Mutating a minibinder against a BON domain protein

The target is a BON domain-containing protein from Salinibacterium hongtaonis, possibly just one domain of it: MIDRGVERDSIVTSPLFEIVIKGTLSDPVAALLEGFRVTEVASGWTHLVGPIPDQARLQGILSVFSYLNIELVSVNPVTHP

The starting binder has 77 residues: PSASMGAILYIIKMLDEIENEPRKQRKFIRIMLNVLDNGDEDVDTDDPEFRRAAEILKKASPAQKRIARRVLKKLLR

The predicted pose of the binder on its target:
């Protein structure tokens, strides 16, 4: 009862994002993307989910993809309206 | 690449370039970890590309070295 009145709304970790790339994610790149896991590999695309707490982290991830010639398909929050 | 991404991304790119040679990859990983662990005086390889990567890693920032160590240990299995 007491715990219901106060949300522990998920003291929360960073918001989760889904990143989709063309092709596969190599093990070294997967290891570099700390906190991300592959959720689906389908139709020549790879789906990852992991935390992106701010734009600086996002920009860092995008820079890694750019340097390694990884083609980004999409980045979307994993939340429901 | 920017200086903040230099050493670790160089090592990742090397790993990707030899992804079809798992034994060579593991050798590279072990050499790089030895550099990080021992401050390496003698890099035990005759591969000039591995020596180049070792030199770059030795000069990396402490933050880059910590990231490199984490990535390389995760891959060494």
């Amino acid at each position: 009862m007491i715990d219901r009145g106060v949300e522990r709304d998920s003291i929360v970790t960073s918001p989760l994002f889904e990143i989709v790339i063309k092709g596969t994610l190599s093990d070294p790149v997967a290891a570099l993307l700390e906190g991300f896991r592959v959720t689906e590999v389908a139709s020549g695309w790879t789906h990852l989910v992991g935390p992106i707490p701010d734009q600086a982290r996002l920009q860092g991830i995008l820079s890694v993809f750019s340097y390694l010639n990884i083609e980004l398909v999409s980045v979307n929050p994993v939340t429901h309206p | 690449p920017s200086a903040s991404m230099g050493a670790i991304l160089y090592i990742i790119k090397m790993l990707d370039e030899i992804e079809n040679e798992p034994r060579k990859q593991r050798k590279f990983i072990r050499i790089m970890l030895n550099v990080l662990d021992n401050g390496d005086e003698d890099v035990d390889t005759d591969d000039p590309e591995f020596r180049r990567a070792a030199e770059i890693l030795k000069k990396a920032s402490p933050a880059q070295k910590r990231i490199a160590r984490r990535v390389l240990k995760k891959l060494l299995r």

The site combines the target's helical residues D27, P28, A31, L32, V64, Y67 and L68 with loop residues S26 and E34. Binder helix 1 lays I8, L9, I12, K13 and L15 against its largely hydrophobic surface, and D16 hydrogen-bonds to target S26. Binder helix 4 adds V71, K74 and L75 around target A31, while R70 forms a salt bridge with target E34.

Plausible as they may look, all structures and binding effects here are predictions, not measurements. Each step mutates the best design so far and is compared with it.

1. Is P1L predicted to be beneficial, detrimental or neutral? Neutral. The proline at the binder's N-terminus has no steady contact, whereas leucine reaches target S63. A contact from a presumably mobile chain end may be worth little, and P1 stays.

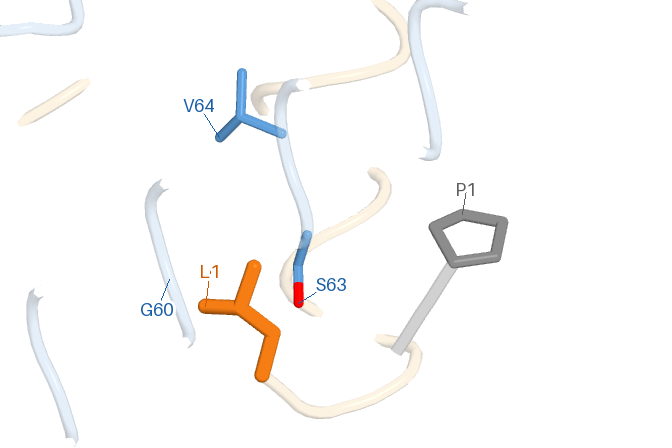
P1L near target G60, S63 and V64, with the old side chain in gray, the new one in orange and target residues in blue. Throughout, dashed lines are the polar contacts of just the one model drawn; only those that persist from model to model count as bonds in the text.

2. Is modelled binding worse or better with I8A and K13Q? Worse. In binder helix 1, I8 rests on target L32, and K13 on target Y67 and L68. The variant cannot be placed reliably on the target. Both replacements are shorter and may cover less hydrophobic surface, but their effects cannot be separated. Neither is kept.

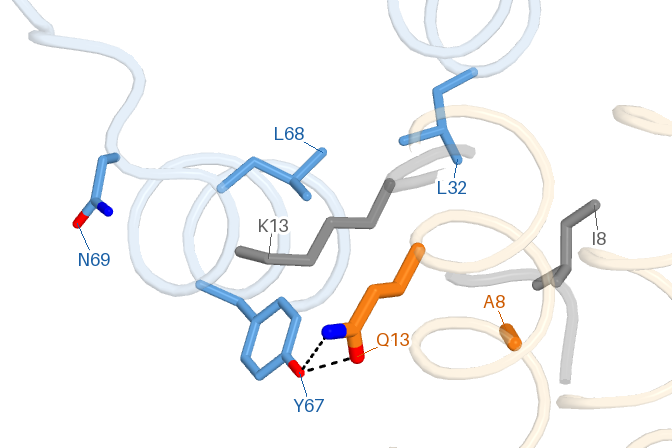
I8A and K13Q with target L32, Y67 and L68.

3. Judge the K13T and L75N variant: does predicted binding drop? Yes, it drops, and the pose becomes uncertain. L75, in binder helix 4, lies against target D27, P28 and A31, a mostly nonpolar spot that probably suits asparagine poorly. Threonine also lacks lysine's reach toward target Y67, so either mutation could be responsible. The starting design stands.

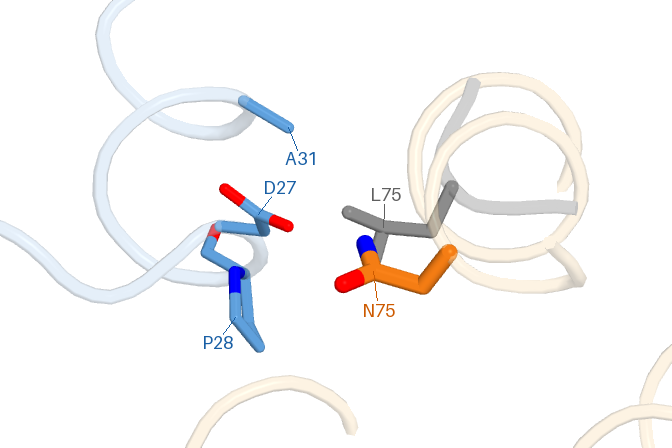
L75N beside target D27, P28 and A31.

4. With I12V and D16E, should we expect the binder to hold on less or more avidly? More avidly. In helix 1, the smaller V12 keeps target P28 and trades L68 for L32. The longer E16 retains the hydrogen bond to target S26 and also nestles against S26, P28 and V29. Binder E19 gains a hydrogen bond to the backbone of target D27, despite their like charges. The pair seems to seat the helix better, and both mutations carry forward.

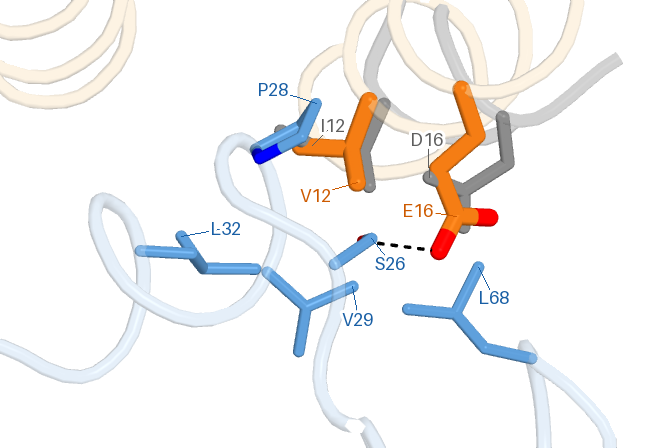
I12V and D16E among target S26, P28, V29, L32 and L68.

5. Does E19V weaken computed binding? Yes, it does. Valine at this binder loop position cannot make glutamate's hydrogen bond to the target D27 backbone and finds no lasting contact of its own. That bond apparently outweighs any repulsion between the two acids, so E19 stays.

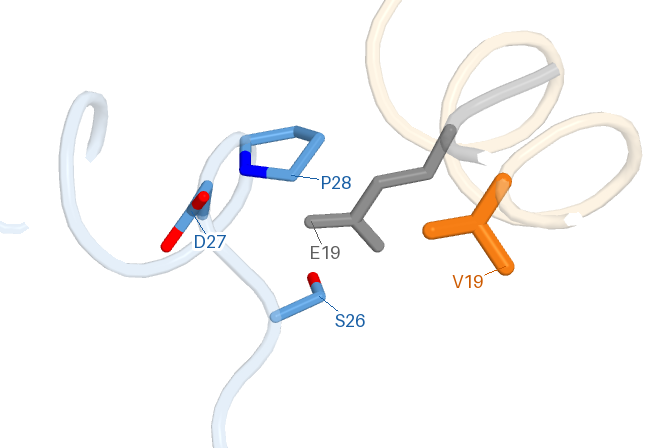
E19V next to target S26, D27 and P28.

6. After G6A, does predicted binding go down? No, it goes up. Neither residue has a steady hold on the target, so contacts do not explain the gain. Alanine favors helices more than glycine does and may steady binder helix 1. G6A joins the best design so far.

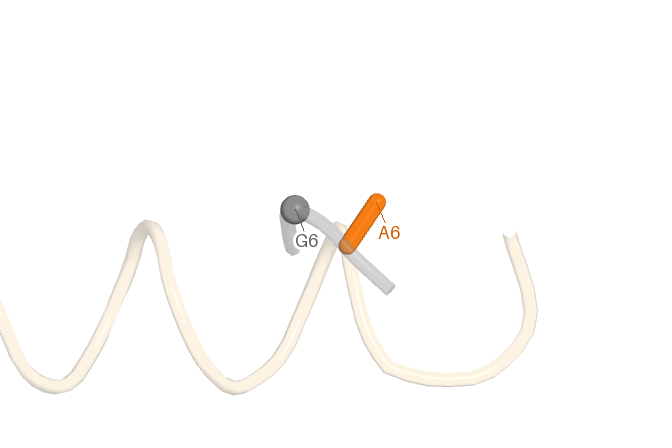
G6A, with no target residue close enough to draw.

7. Would K13R count as beneficial, detrimental or neutral in the prediction? Neutral. Binder K13 by now only grazes target Y67 and L68, and arginine does the same. One long, positive side chain seems to stand in for the other, and lysine remains.

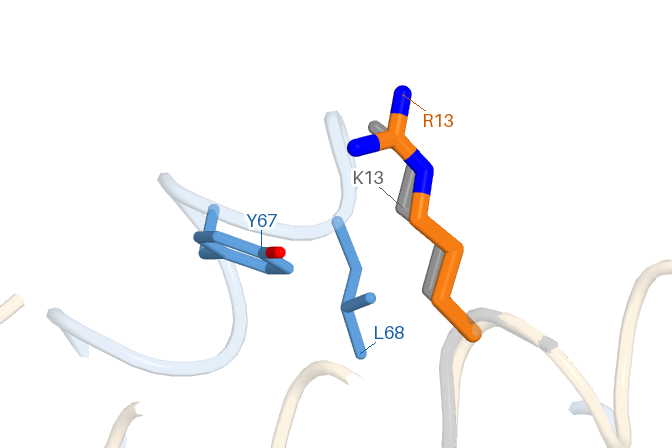
K13R beside target Y67 and L68.

8. Is binding expected to be worse or better with K59N? Neither; it is about the same. This position in binder helix 3 makes no regular contact with the target as either residue, which fits the lack of effect. The mutation is not adopted.

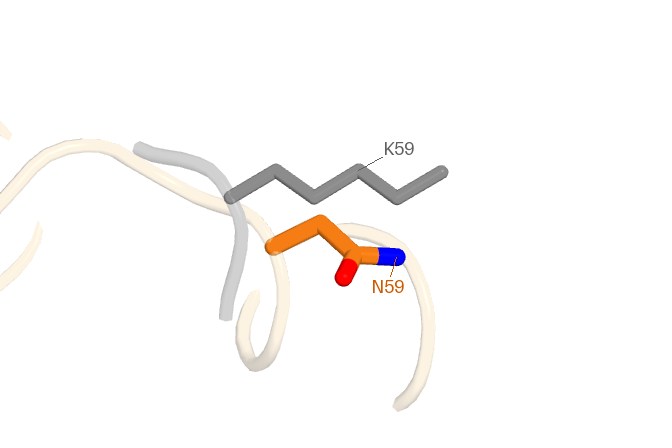
K59N, with no target residue near enough to show.

9. Take K13R together with M32F: does modelled binding drop? Yes, steeply, and no dependable pose emerges. K13R alone was neutral on this same design, which points to M32F or the combination. Binder M32 sits in helix 2 without steady target contact, so a rigid phenylalanine there may disturb the binder's own packing. Both are discarded.

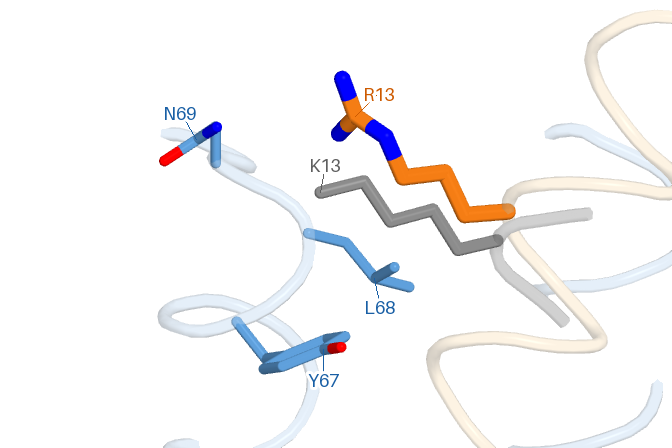
K13R with target Y67, L68 and N69.

10. Is the L15K variant predicted to bind less or more avidly? Much less avidly. L15, in binder helix 1, presses on the ring of target P28, and with lysine the binder has no convincing placement. Putting a charge into this nonpolar contact is the likely problem. Leucine stays.

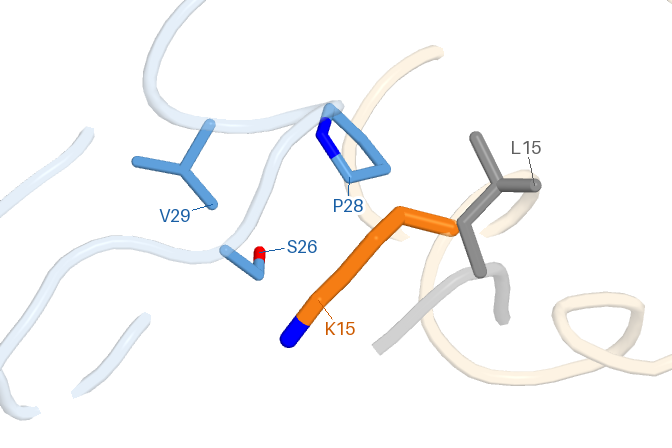
L15K near target S26, P28 and V29.

11. Do R70N and V71Q weaken predicted binding? Yes, greatly. In binder helix 4, R70 pairs with target E34 and hydrogen-bonds to the backbone of target L32, while V71 sits on A31 and L32. The variant's pose is too uncertain to read. Asparagine cannot supply the charge and glutamine makes a hydrophobic contact polar, so either could hurt. Neither carries forward.

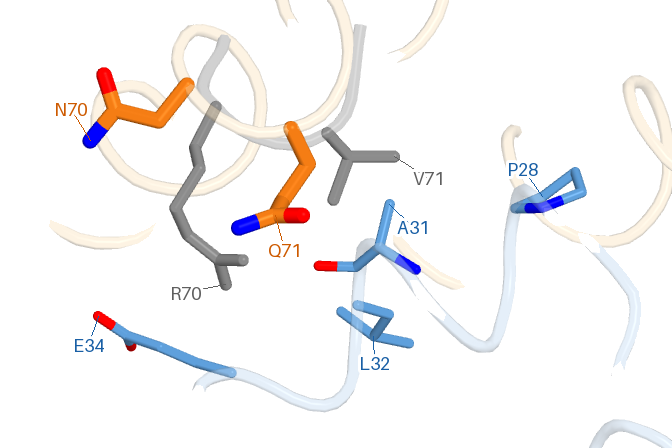
R70N and V71Q, laid onto the earlier design's pose, with target P28, A31, L32 and E34.

12. After K13V and Q25K, does computed binding fall? Yes, it falls. V13 merely brushes target L68 and no longer reaches Y67. In binder helix 2, K25 gives up glutamine's faint contact with target P28. Binder E19 also loses its bond to the target D27 backbone, which may matter more than those light touches. Both mutations are dropped.

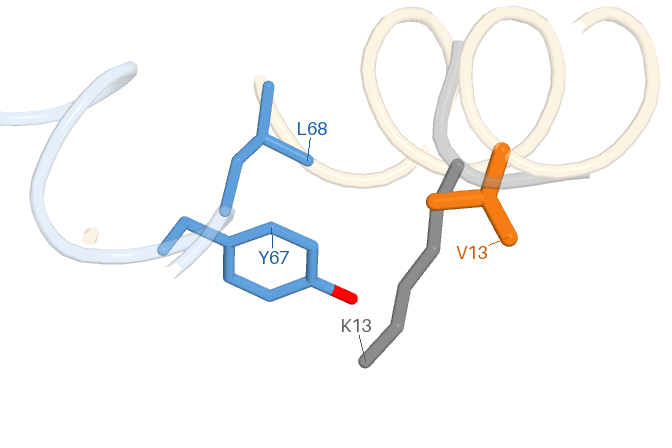
K13V beside target Y67 and L68.

13. Are L9Y and E19L together predicted to be beneficial, detrimental or neutral? Strongly detrimental. In binder helix 1, Y9 keeps leucine's contacts with target V64, Y67 and L68 and adds L32. L19 leans on target P28 but forfeits the bond to the D27 backbone. That loss echoes step 5, though the bulky tyrosine may also fit poorly. The extra contacts do not rescue the pair, which is set aside.

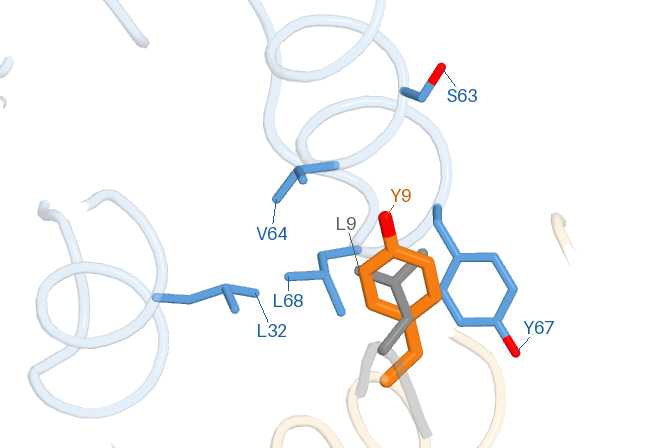
L9Y among target L32, V64, Y67 and L68.

14. Does the model make binding worse or better with E16Y? Far worse. Binder E16 hydrogen-bonds to target S26 and lies against S26 and P28, whereas the tyrosine variant has no trustworthy pose. Its large ring may not fit where aspartate and glutamate did. The best design so far is unchanged.

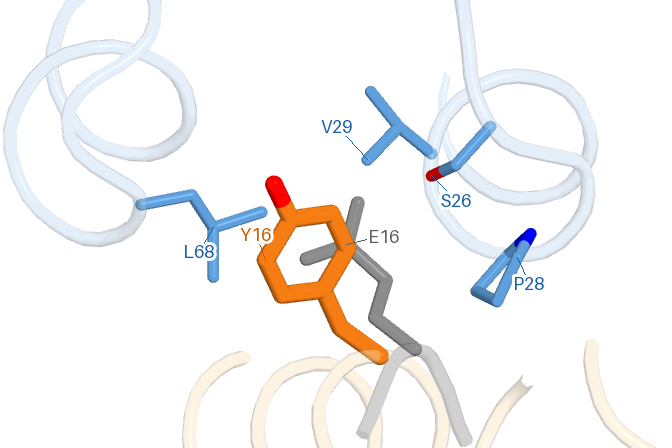
E16Y with target S26, P28, V29 and L68.

15. Consider M14K with R77Q: does predicted binding drop? No, it climbs. Position 14 in binder helix 1 and position 77 at the C-terminus lack steady target contacts before and after, although neighboring K13 now settles against target Y67. The benefit looks indirect and cannot be assigned to either mutation. Both are kept.

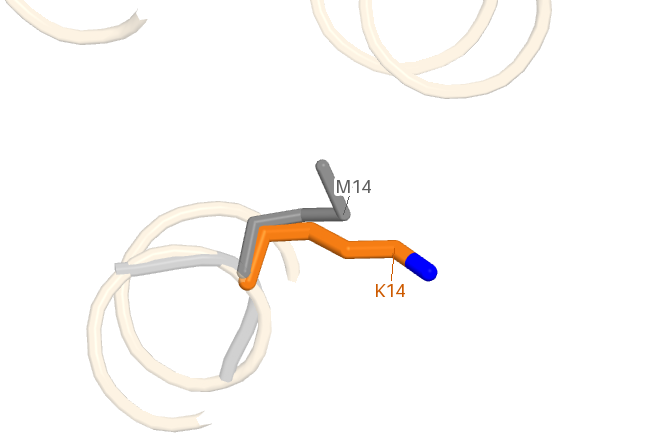
M14K, with no target residue within drawing range.

16. Should the K13R and E16V variant bind less or more avidly, by prediction? More avidly. Binder R13 keeps the packing on target Y67 and L68 and adds a hydrogen bond to the Y67 backbone. V16 still touches target S26 and P28 but loses V29 and the S26 hydrogen bond. Binder E19 now makes that bond to S26, perhaps covering the loss. K13R was neutral on an earlier design, but neither mutation is tested alone on this one, so they share the credit and carry forward.

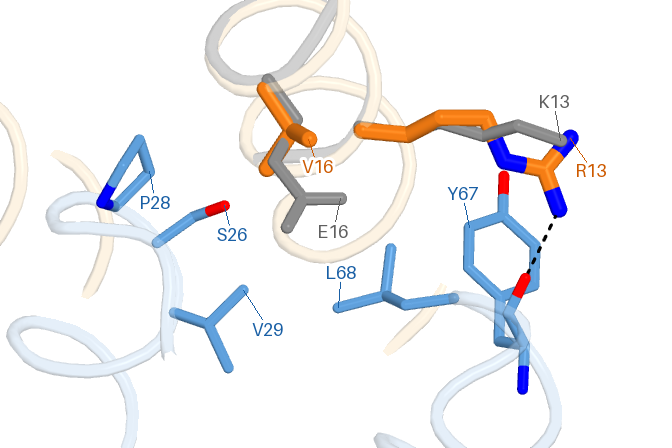
K13R and E16V with target S26, P28, V29, Y67 and L68.

17. Do R13M and R70Y weaken modelled binding? Yes, severely. Binder M13 preserves the packing on target Y67 and L68 but not the backbone hydrogen bond. Y70 loses the salt bridge to target E34 and only skims A31. Binder I8 gains contact with target L32, while P1 slips off Y67. Losing both polar anchors plausibly explains the result, and the arginines stay.

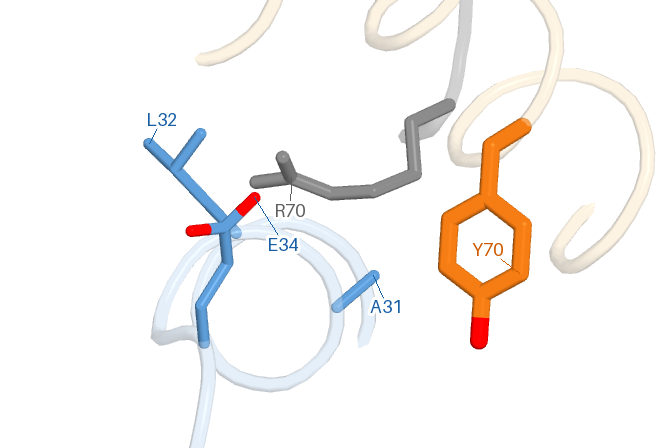
R70Y near target A31, L32 and E34.

18. After L9V and V12L, is binding expected to go down? Yes, a long way. Binder V9 holds target Y67 but loses V64. The larger L12 keeps target P28 and swaps V29 and L32 for V64 and L68. Binder P1 and V16 also lose their contacts with Y67 and S26, respectively. Moving bulk along helix 1 seems to change how it sits, and the pair is not kept.

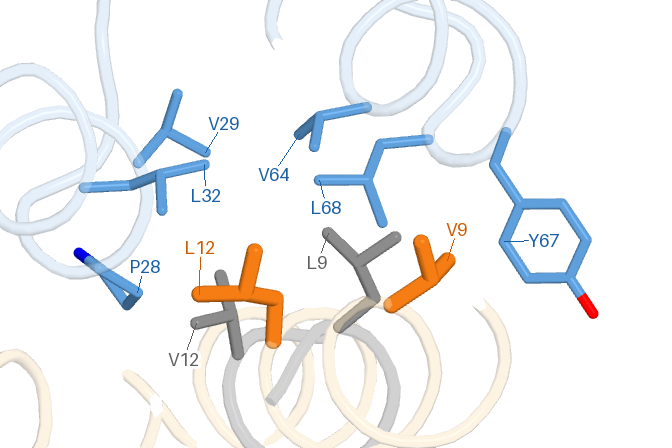
L9V and V12L among target P28, V29, L32, V64, Y67 and L68.

19. How are L9G and E19L predicted to act: beneficial, detrimental or neutral? Highly detrimental, with no clear binding pose. Glycine removes the binder side chain that covers target V64 and Y67, and may loosen helix 1. Leucine cannot reproduce E19's hydrogen bonds to target S26 and the D27 backbone. Either loss could be costly, and both mutations are discarded.

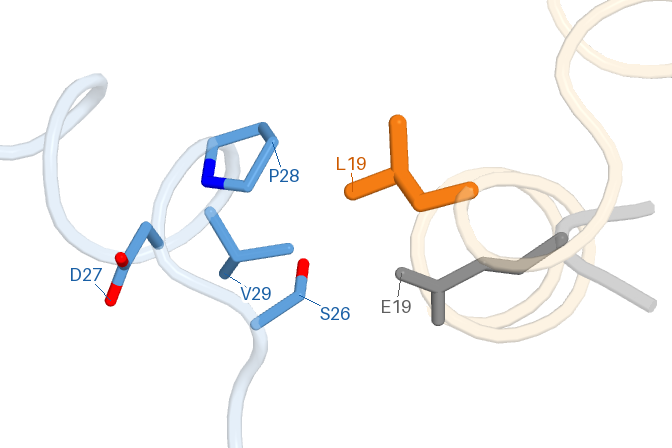
E19L beside target S26, D27, P28 and V29.

The best design overall comes from step 16 and carries G6A, I12V, K13R, M14K, D16V and R77Q. It is predicted to bind far better than the start, with a confidently modelled interface.

Its sequence is: PSASMAAILYIVRKLVEIENEPRKQRKFIRIMLNVLDNGDEDVDTDDPEFRRAAEILKKASPAQKRIARRVLKKLLQ

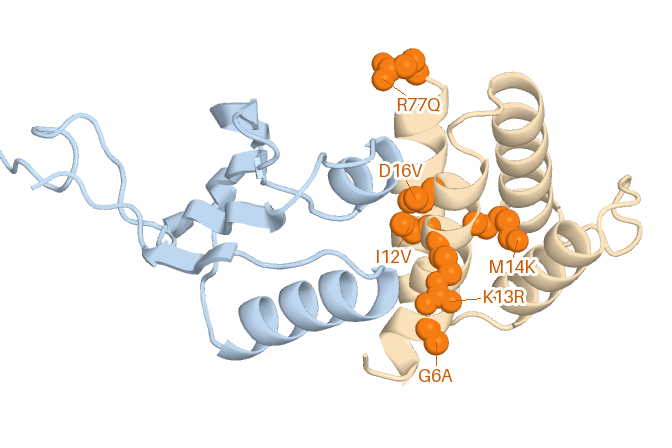
The final complex, with the target in pale blue, the binder in pale orange and side chains that differ from the start as orange spheres.

So what does this target want? The predictions favor modestly sized hydrophobic side chains across its nonpolar surface. Binder L9 covers target V64 and Y67, while V12, L15 and V16 gather around target P28. From helix 4, V71, K74 and L75 cover target A31, L32, D27 and P28 between them.

Around that core, the predictions favor three polar anchors: binder E19 bonding to target S26 and the D27 backbone, R13 reaching the target Y67 backbone, and R70 pairing with target E34. Alanine is preferred over glycine at binder position 6, away from direct contact.

The clearest things to avoid are lysine at binder position 15, tyrosine at 16 and a hydrophobic replacement for E19. Phenylalanine at binder position 32 also looks risky. Resizing L9, shortening residue 13, replacing R70 or making V71 or L75 polar all fare poorly too, though only in paired mutations, so those warnings are less certain.